# A nanobody against an SMI1/KNR4 family protein, swap by swap

The surface this nanobody covers, on an SMI1/KNR4 family protein from Kribbella, consists mainly of one face of a helix and the loop that follows it. Small alanines sit beside an exposed leucine and an arginine, with a second arginine nearby.

Target sequence: MDAGTWRRTLQAADDRLELQPPADPGEIAAVELRLGITFPAELRGLYAATDGILDRPGEWFVMWRLGDVAHWNLEAWNGWESETRRRLLGFGDDGAGDPFCVGLDGETTVCTWSPVEQEARPLAPNLREFWSGWLSGQIKT

Starting nanobody: QLQLVESGGGLVQAGGSMRLSCAASRNISEDIMGWHRQAPGKQRELVAKIVGEDTTYADSVKGRFTISRDNTKNTVYLQMNSLKVEDTAVYYCAAYDESEEKLYWGQGTQVTVSS

Folding the sequences together gives this model.
Amino acid sequence: MDAGTWRRTLQAADDRLELQPPADPGEIAAVELRLGITFPAELRGLYAATDGILDRPGEWFVMWRLGDVAHWNLEAWNGWESETRRRLLGFGDDGAGDPFCVGLDGETTVCTWSPVEQEARPLAPNLREFWSGWLSGQIKT
Amino acid sequence: QLQLVESGGGLVQAGGSMRLSCAASRNISEDIMGWHRQAPGKQRELVAKIVGEDTTYADSVKGRFTISRDNTKNTVYLQMNSLKVEDTAVYYCAAYDESEEKLYWGQGTQVTVSS
Repeated sequence: MDAGTWRRTLQAADDRLELQPPADPGEIAAVELRLGITFPAELRGLYAATDGILDRPGEWFVMWRLGDVAHWNLEAWNGWESETRRRLLGFGDDGAGDPFCVGLDGETTVCTWSPVEQEARPLAPNLREFWSGWLSGQIKT
Repeated sequence: QLQLVESGGGLVQAGGSMRLSCAASRNISEDIMGWHRQAPGKQRELVAKIVGEDTTYADSVKGRFTISRDNTKNTVYLQMNSLKVEDTAVYYCAAYDESEEKLYWGQGTQVTVSS
């Protein structure tokens, strides 16, 4: 899904979200180098559309800005988290501290990570369905 | 300001080996250094990363490629063994300067693996 389609889809689905300016391609590449990964293609396309998504009523970034992607994933990967968390790339959270993640290396499934239980729970088969379900209230954590 | 110049690319038969070099215009001992590649019609992807002595590799190259750094020569290397046709790409050296929060790229060097 390209950047223009992402922006139209997200804004049409919920006007309570605040999209950000698109991420600079150089900043995407810098985060990839810092994390030592390549972003999954759909997530890279989403950051090319918006560098984060703010939930205006709740005042939190439901989708993190790239700087926070770098910061929070490095902290989790270098910390006490299980090997499973190290195979996941966090890109947002539910406002209560449980991050939304995608698998690395070609996985498209979106899951939530429980730091307390140290396990992932699947939420959607891909980012498009995740955001559709989150915005409609069909996906909850 | 940092300039990166890659060398060592070319044509190689599958199963062969090749070593790429990336010469930096200043000391790089504290930079995050990496090799990326871009095959025709694909997005640029990280191949290998080195920071200090810690190395990270893409799954597709683990066990075949080795990144290393010689800080006395301000040079980063990528040793590529057991090359496959799928490794055909333009290979780019990258450096991230954390103090400037800036990414630098080289011009790229073509690696072509023939069957």

Every structure and binding effect described here is predicted by computation rather than measured. Numbering runs sequentially along each chain, without an antibody scheme, and residues belong to the nanobody unless marked "target".

At the start, CDR3 lies against target A29, A30 and R34, while CDR1 and CDR2 meet target L33 and R34. Framework residues cover the loop at target G36, I37 and T38 and reach target R44. Each mutant is made from, and compared with, the best design so far, called the reference.

## 1. Y96H

Y96, in CDR3, rests against target A30 and R34. The way I read the prediction, Y96H is a large loss for binding. No reliable docking emerges, perhaps because histidine is too small and polar for this patch.

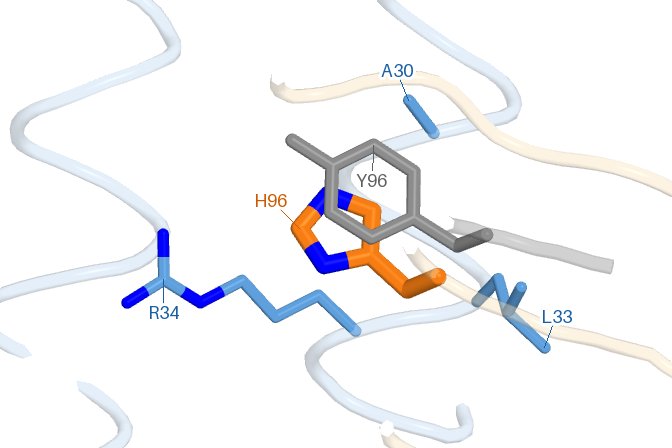
Y96H beside target A30, L33 and R34, with the old side chain gray, the new one orange and target residues blue. The close-ups each come from a single predicted structure, whose polar contacts are dashed; the text goes by what most predictions agree on, which may be fewer bonds.

## 2. E30D

E30, in CDR1, has no lasting contact with the target. With the reference as the baseline, E30D keeps predicted affinity about level. The shorter acid finds no partner either, and the swap is not kept.

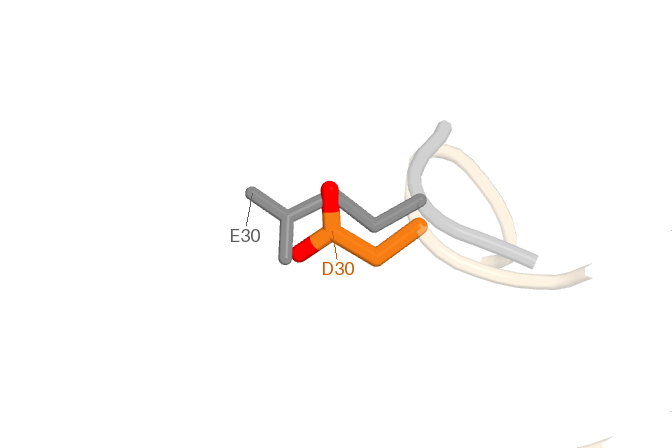
E30D, with no target residue close enough to draw.

## 3. Y96W

Tryptophan replaces the tyrosine lying on target A30 and R34. If Y96W is made, binding is predicted to be better. W96 keeps both partners, and framework L46 gains contact with target L33. The broader ring may cover the alanine and the arginine's hydrocarbon stem more fully. This mutant becomes the reference.

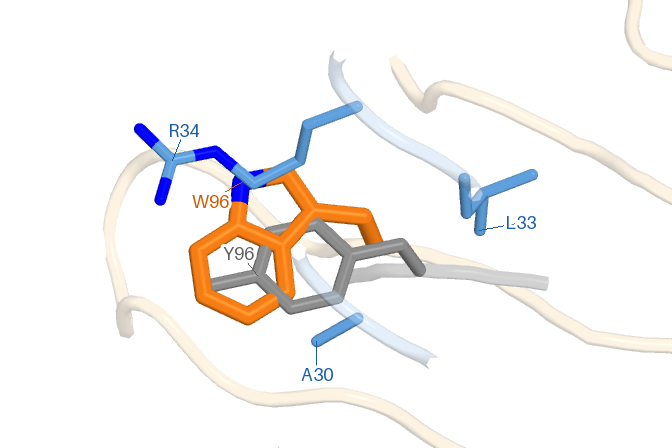
Y96W beside target A30, L33 and R34.

## 4. T56V and A94L

T56, in CDR2, sits against target G36, and A94, in CDR3, grazes target L33. The double mutant is predicted to gain affinity. Both new residues keep those contacts, while H36 and K49 stop packing against target L33, and nanobody R44 nears the like-charged target R44. Extra nonpolar surface may help, but this mutant cannot say which swap is responsible. Both carry forward.

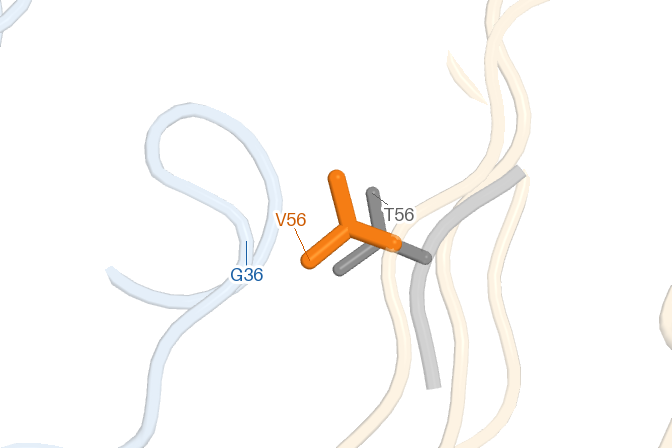
T56V beside target G36.

## 5. M33V

M33, in CDR1, only brushes target L33. Given M33V, the mutant is expected to fall far short of the reference in binding. It has no dependable bound position. So light a contact does not explain this; methionine may instead support the nanobody's own structure.

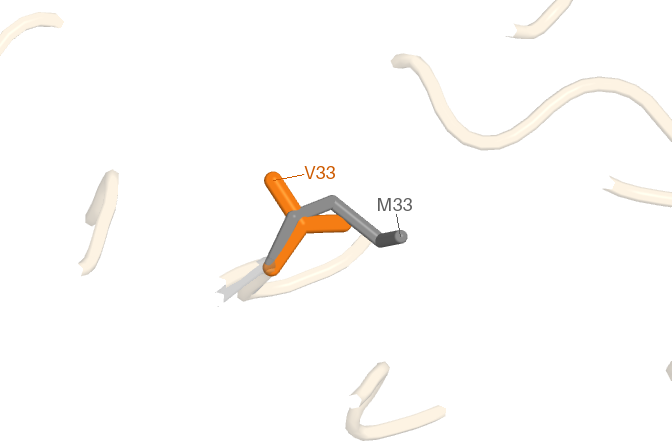
M33V laid onto the earlier design's pose, with no target residue close enough to draw.

## 6. E98Q

E98, in CDR3, lightly touches target R34. The E98Q mutant binds about equally, by prediction. Q98 has no steady contact, and the R44 side chains of the two proteins are no longer close. The acid's charge seems to add little, and the reference stands.

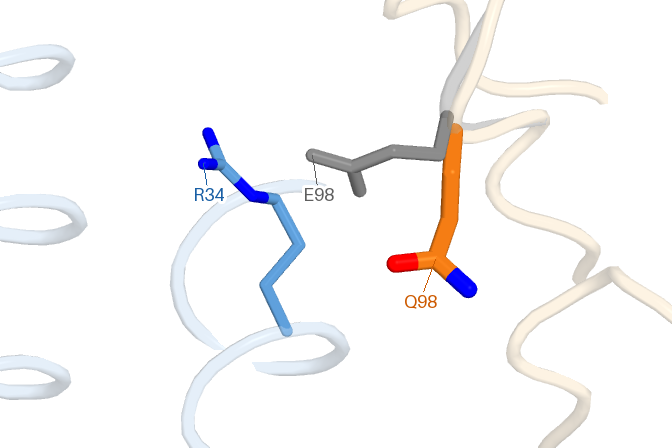
E98Q near target R34.

## 7. K49V and L103I

K49, in CDR2, hydrogen-bonds to the backbone of target R34, while L103, in CDR3, covers target G26, A29 and A30. As I see the prediction, this pair is a heavy loss for binding. The complex cannot be placed with confidence. Valine's side chain cannot make that hydrogen bond, and isoleucine's earlier branch may fit the helix badly; either could be responsible.

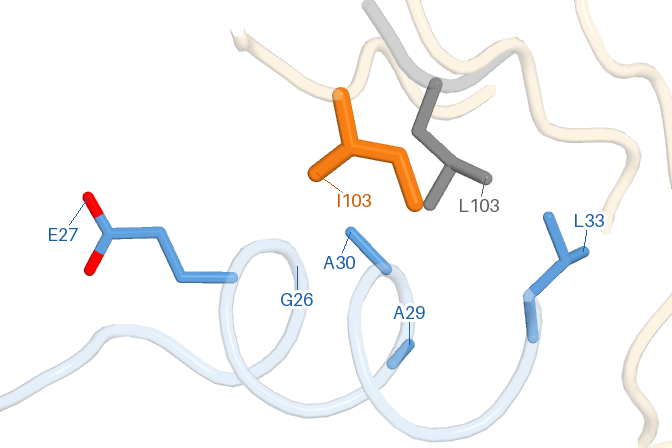
L103I beside target G26, E27, A29, A30 and L33.

## 8. M33V and E100V

M33 skims target L33, and E100, in CDR3, has no regular target partner. Against the reference, these swaps sharply lower predicted affinity. No trustworthy pose results. M33V does the same alone, so we learn little about E100V.

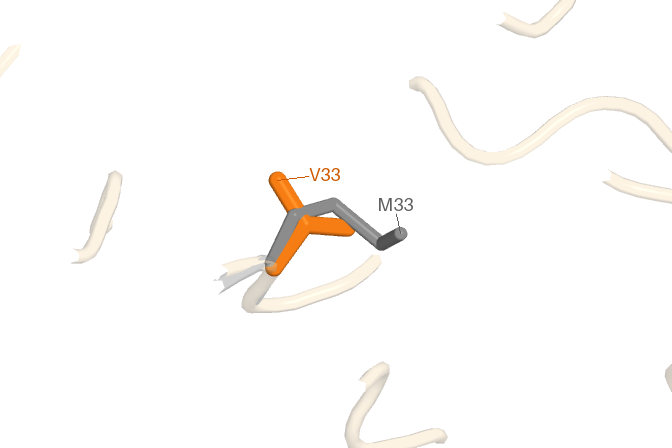
M33V, with the double mutant laid onto the earlier design's pose and no target residue in drawing range.

## 9. G34P

G34, in CDR1, makes glancing contact with target L33. If G34P is made, modelled binding is far poorer. The docking becomes uncertain. Proline restricts the backbone and removes its amide hydrogen, which may distort this stretch of the nanobody.

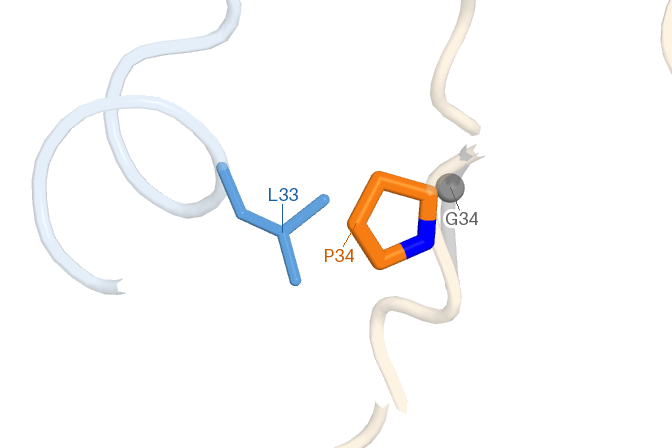
G34P laid onto the earlier design's pose, near target L33.

## 10. L103V

L103 lies across target G26, A29 and A30. The L103V mutant is predicted to lose much of its affinity. No convincing complex forms. Target residues this small probably need a side chain that reaches out to them, and valine is a carbon shorter.

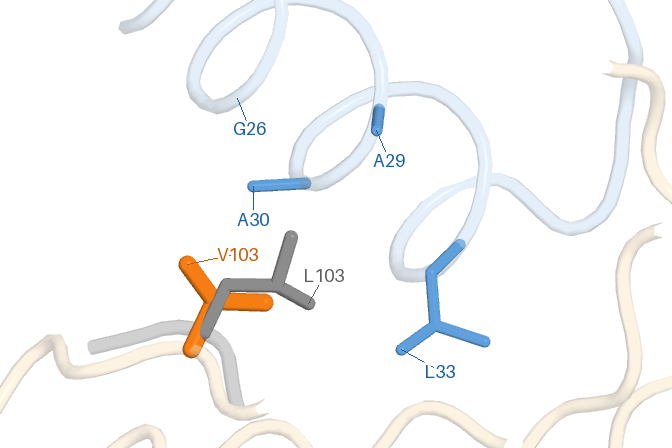
L103V laid onto the earlier design's pose, beside target G26, A29, A30 and L33.

## 11. V51E

V51, in CDR2, makes no consistent target contact. Given V51E, the mutant is expected to surpass the reference in binding. E51 makes none either, so the contacts leave the gain unexplained. This mutant is the new reference.

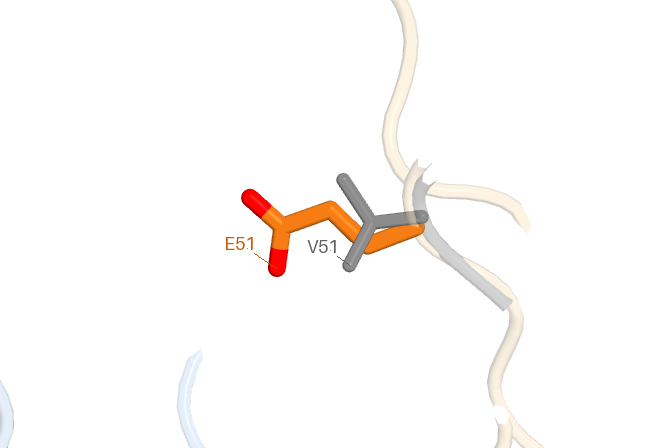
V51E, with no target residue near enough to show.

## 12. I32W

I32, in CDR1, nestles against target L33 and R34. The I32W mutant binds far worse, according to the prediction. Its placement is unresolved, which suggests that the space isoleucine fills cannot take a bulky double ring.

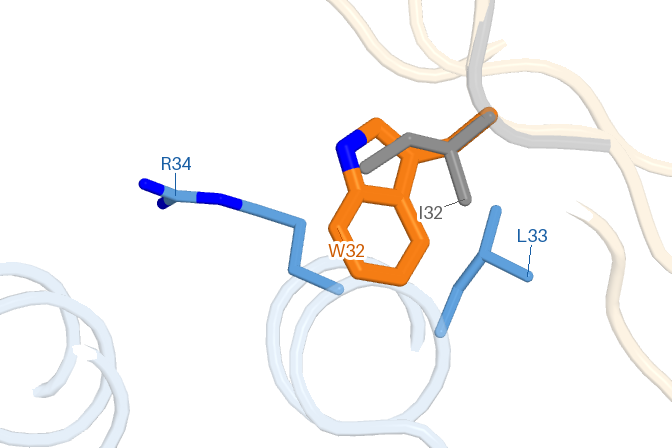
I32W laid onto the earlier design's pose, beside target L33 and R34.

## 13. M33L and W96N

M33 just reaches target L33, while W96 presses on target A30 and R34. To my eye, the pair is a large computed loss for binding. Nanobody L33 keeps its faint contact, but N96 only grazes target A30, L33 and R34. L46 loses target L33 and L103 loses target G26, although Q43 gains target A41 and W105 gains target G26. Losing the ring is a plausible cause, but M33L may contribute.

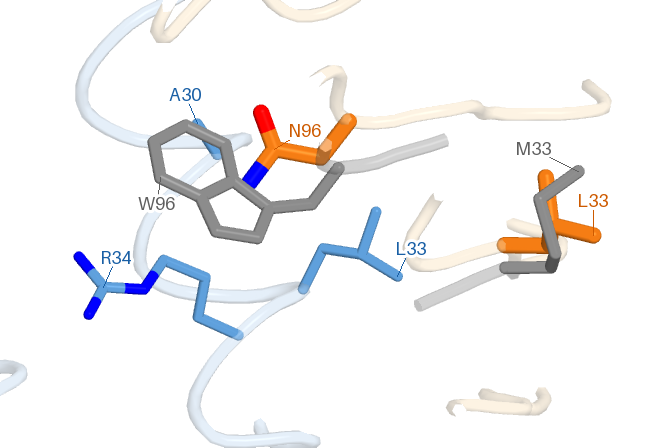
W96N and M33L with target A30, L33 and R34.

## 14. L94A and W96Y

L94 brushes target A29 and L33, and W96 covers target A30 and R34. Relative to the reference, restoring both starting residues lowers predicted affinity. Y96 keeps the same partners, but A94 brushes only target L33. L46 again loses target L33, and L103 loses target G26. Together, the smaller side chains may loosen the fit along the helix.

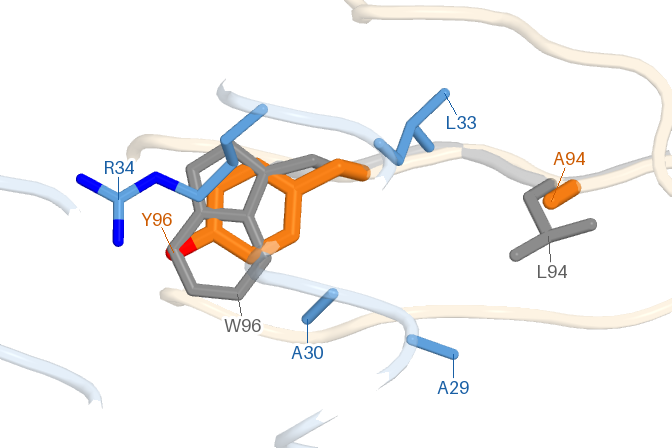
W96Y and L94A with target A29, A30, L33 and R34.

## 15. W96Y and E100V

W96 lies on target A30 and R34, whereas E100 has no stable contact. If both swaps are made, predicted binding is comparable, and the reference stays. Y96 holds both partners and V100 finds none. Set beside mutant 14, this hints that L94 matters and makes tyrosine adequate, though E100V could be offsetting a loss.

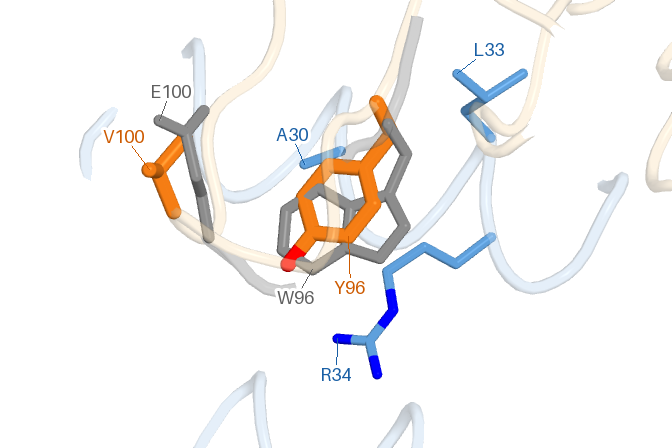
W96Y and E100V with target A30, L33 and R34.

## 16. S29A and E30D

Neither S29 nor E30, both in CDR1, steadily touches the target. This mutant is expected to keep roughly the affinity of the reference. The new residues also lack partners, which probably explains the tolerance. Neither swap is kept.

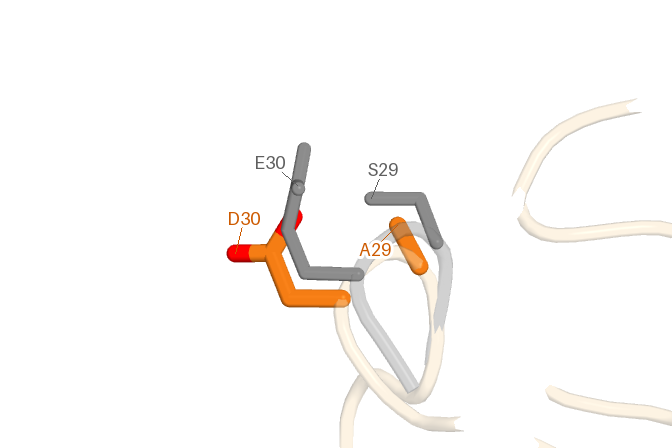
S29A and E30D, with no target residue close enough to draw.

## 17. G34F and L103F

G34 skims target L33, and L103 rests on target G26, A29 and A30. Given both swaps, the mutant is expected to bind far less well than the reference. No reliable arrangement appears. Either ring could crowd the helix, and their effects cannot be separated.

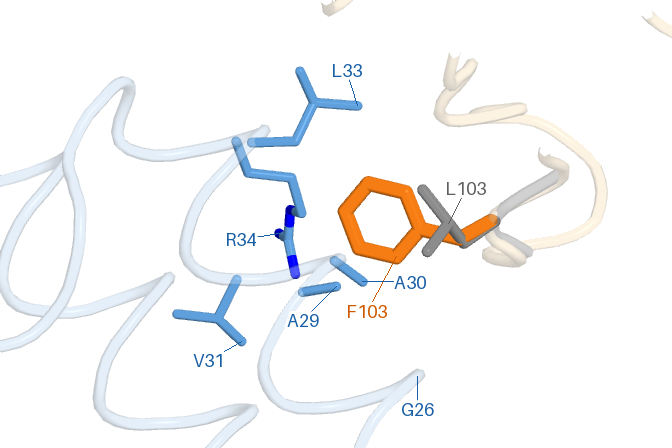
L103F laid onto the earlier design's pose, beside target G26, A29, A30, V31, L33 and R34.

## What this target wants from a binder

The best design overall is mutant 11, carrying V51E, T56V, A94L and Y96W. Its predicted binding is far better than that of the start, and its interface is modelled with confidence.

Final nanobody: QLQLVESGGGLVQAGGSMRLSCAASRNISEDIMGWHRQAPGKQRELVAKIEGEDTVYADSVKGRFTISRDNTKNTVYLQMNSLKVEDTAVYYCLAWDESEEKLYWGQGTQVTVSS

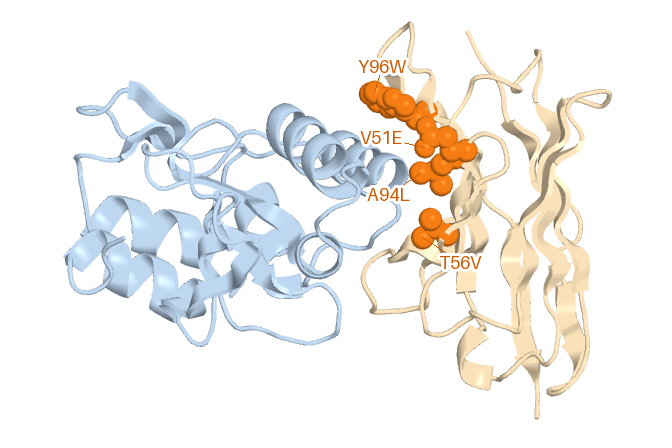
The final complex, with the target pale blue, the nanobody pale orange and side chains that differ from the start as orange spheres.

Along the helix, the predictions favor closely fitted, largely nonpolar side chains. Position 96 takes a large aromatic over target A30 and R34, preferably tryptophan, with tyrosine workable. Leucine at 103 covers target G26, A29 and A30, and isoleucine at 32 fits target L33 and R34. L94 and V56 are favored as a pair, and E51 helps without an evident contact.

Around that core, L46 lies on target L33, G36 and I37 and makes a backbone hydrogen bond to target T38. Polar residues supply further hydrogen bonds: K49 to the backbone of target R34, Q43 to target R44, and nanobody R44 to the backbone of target P25. None of these is swapped alone, so their importance is inferred from the structure.

The predictions argue against smaller polar residues at 96, valine at 103 and tryptophan at 32. They also favor keeping M33 and G34, since every mutant that alters either fares much worse despite their faint contacts. Positions 29, 30 and 98 tolerate the mild swaps tried.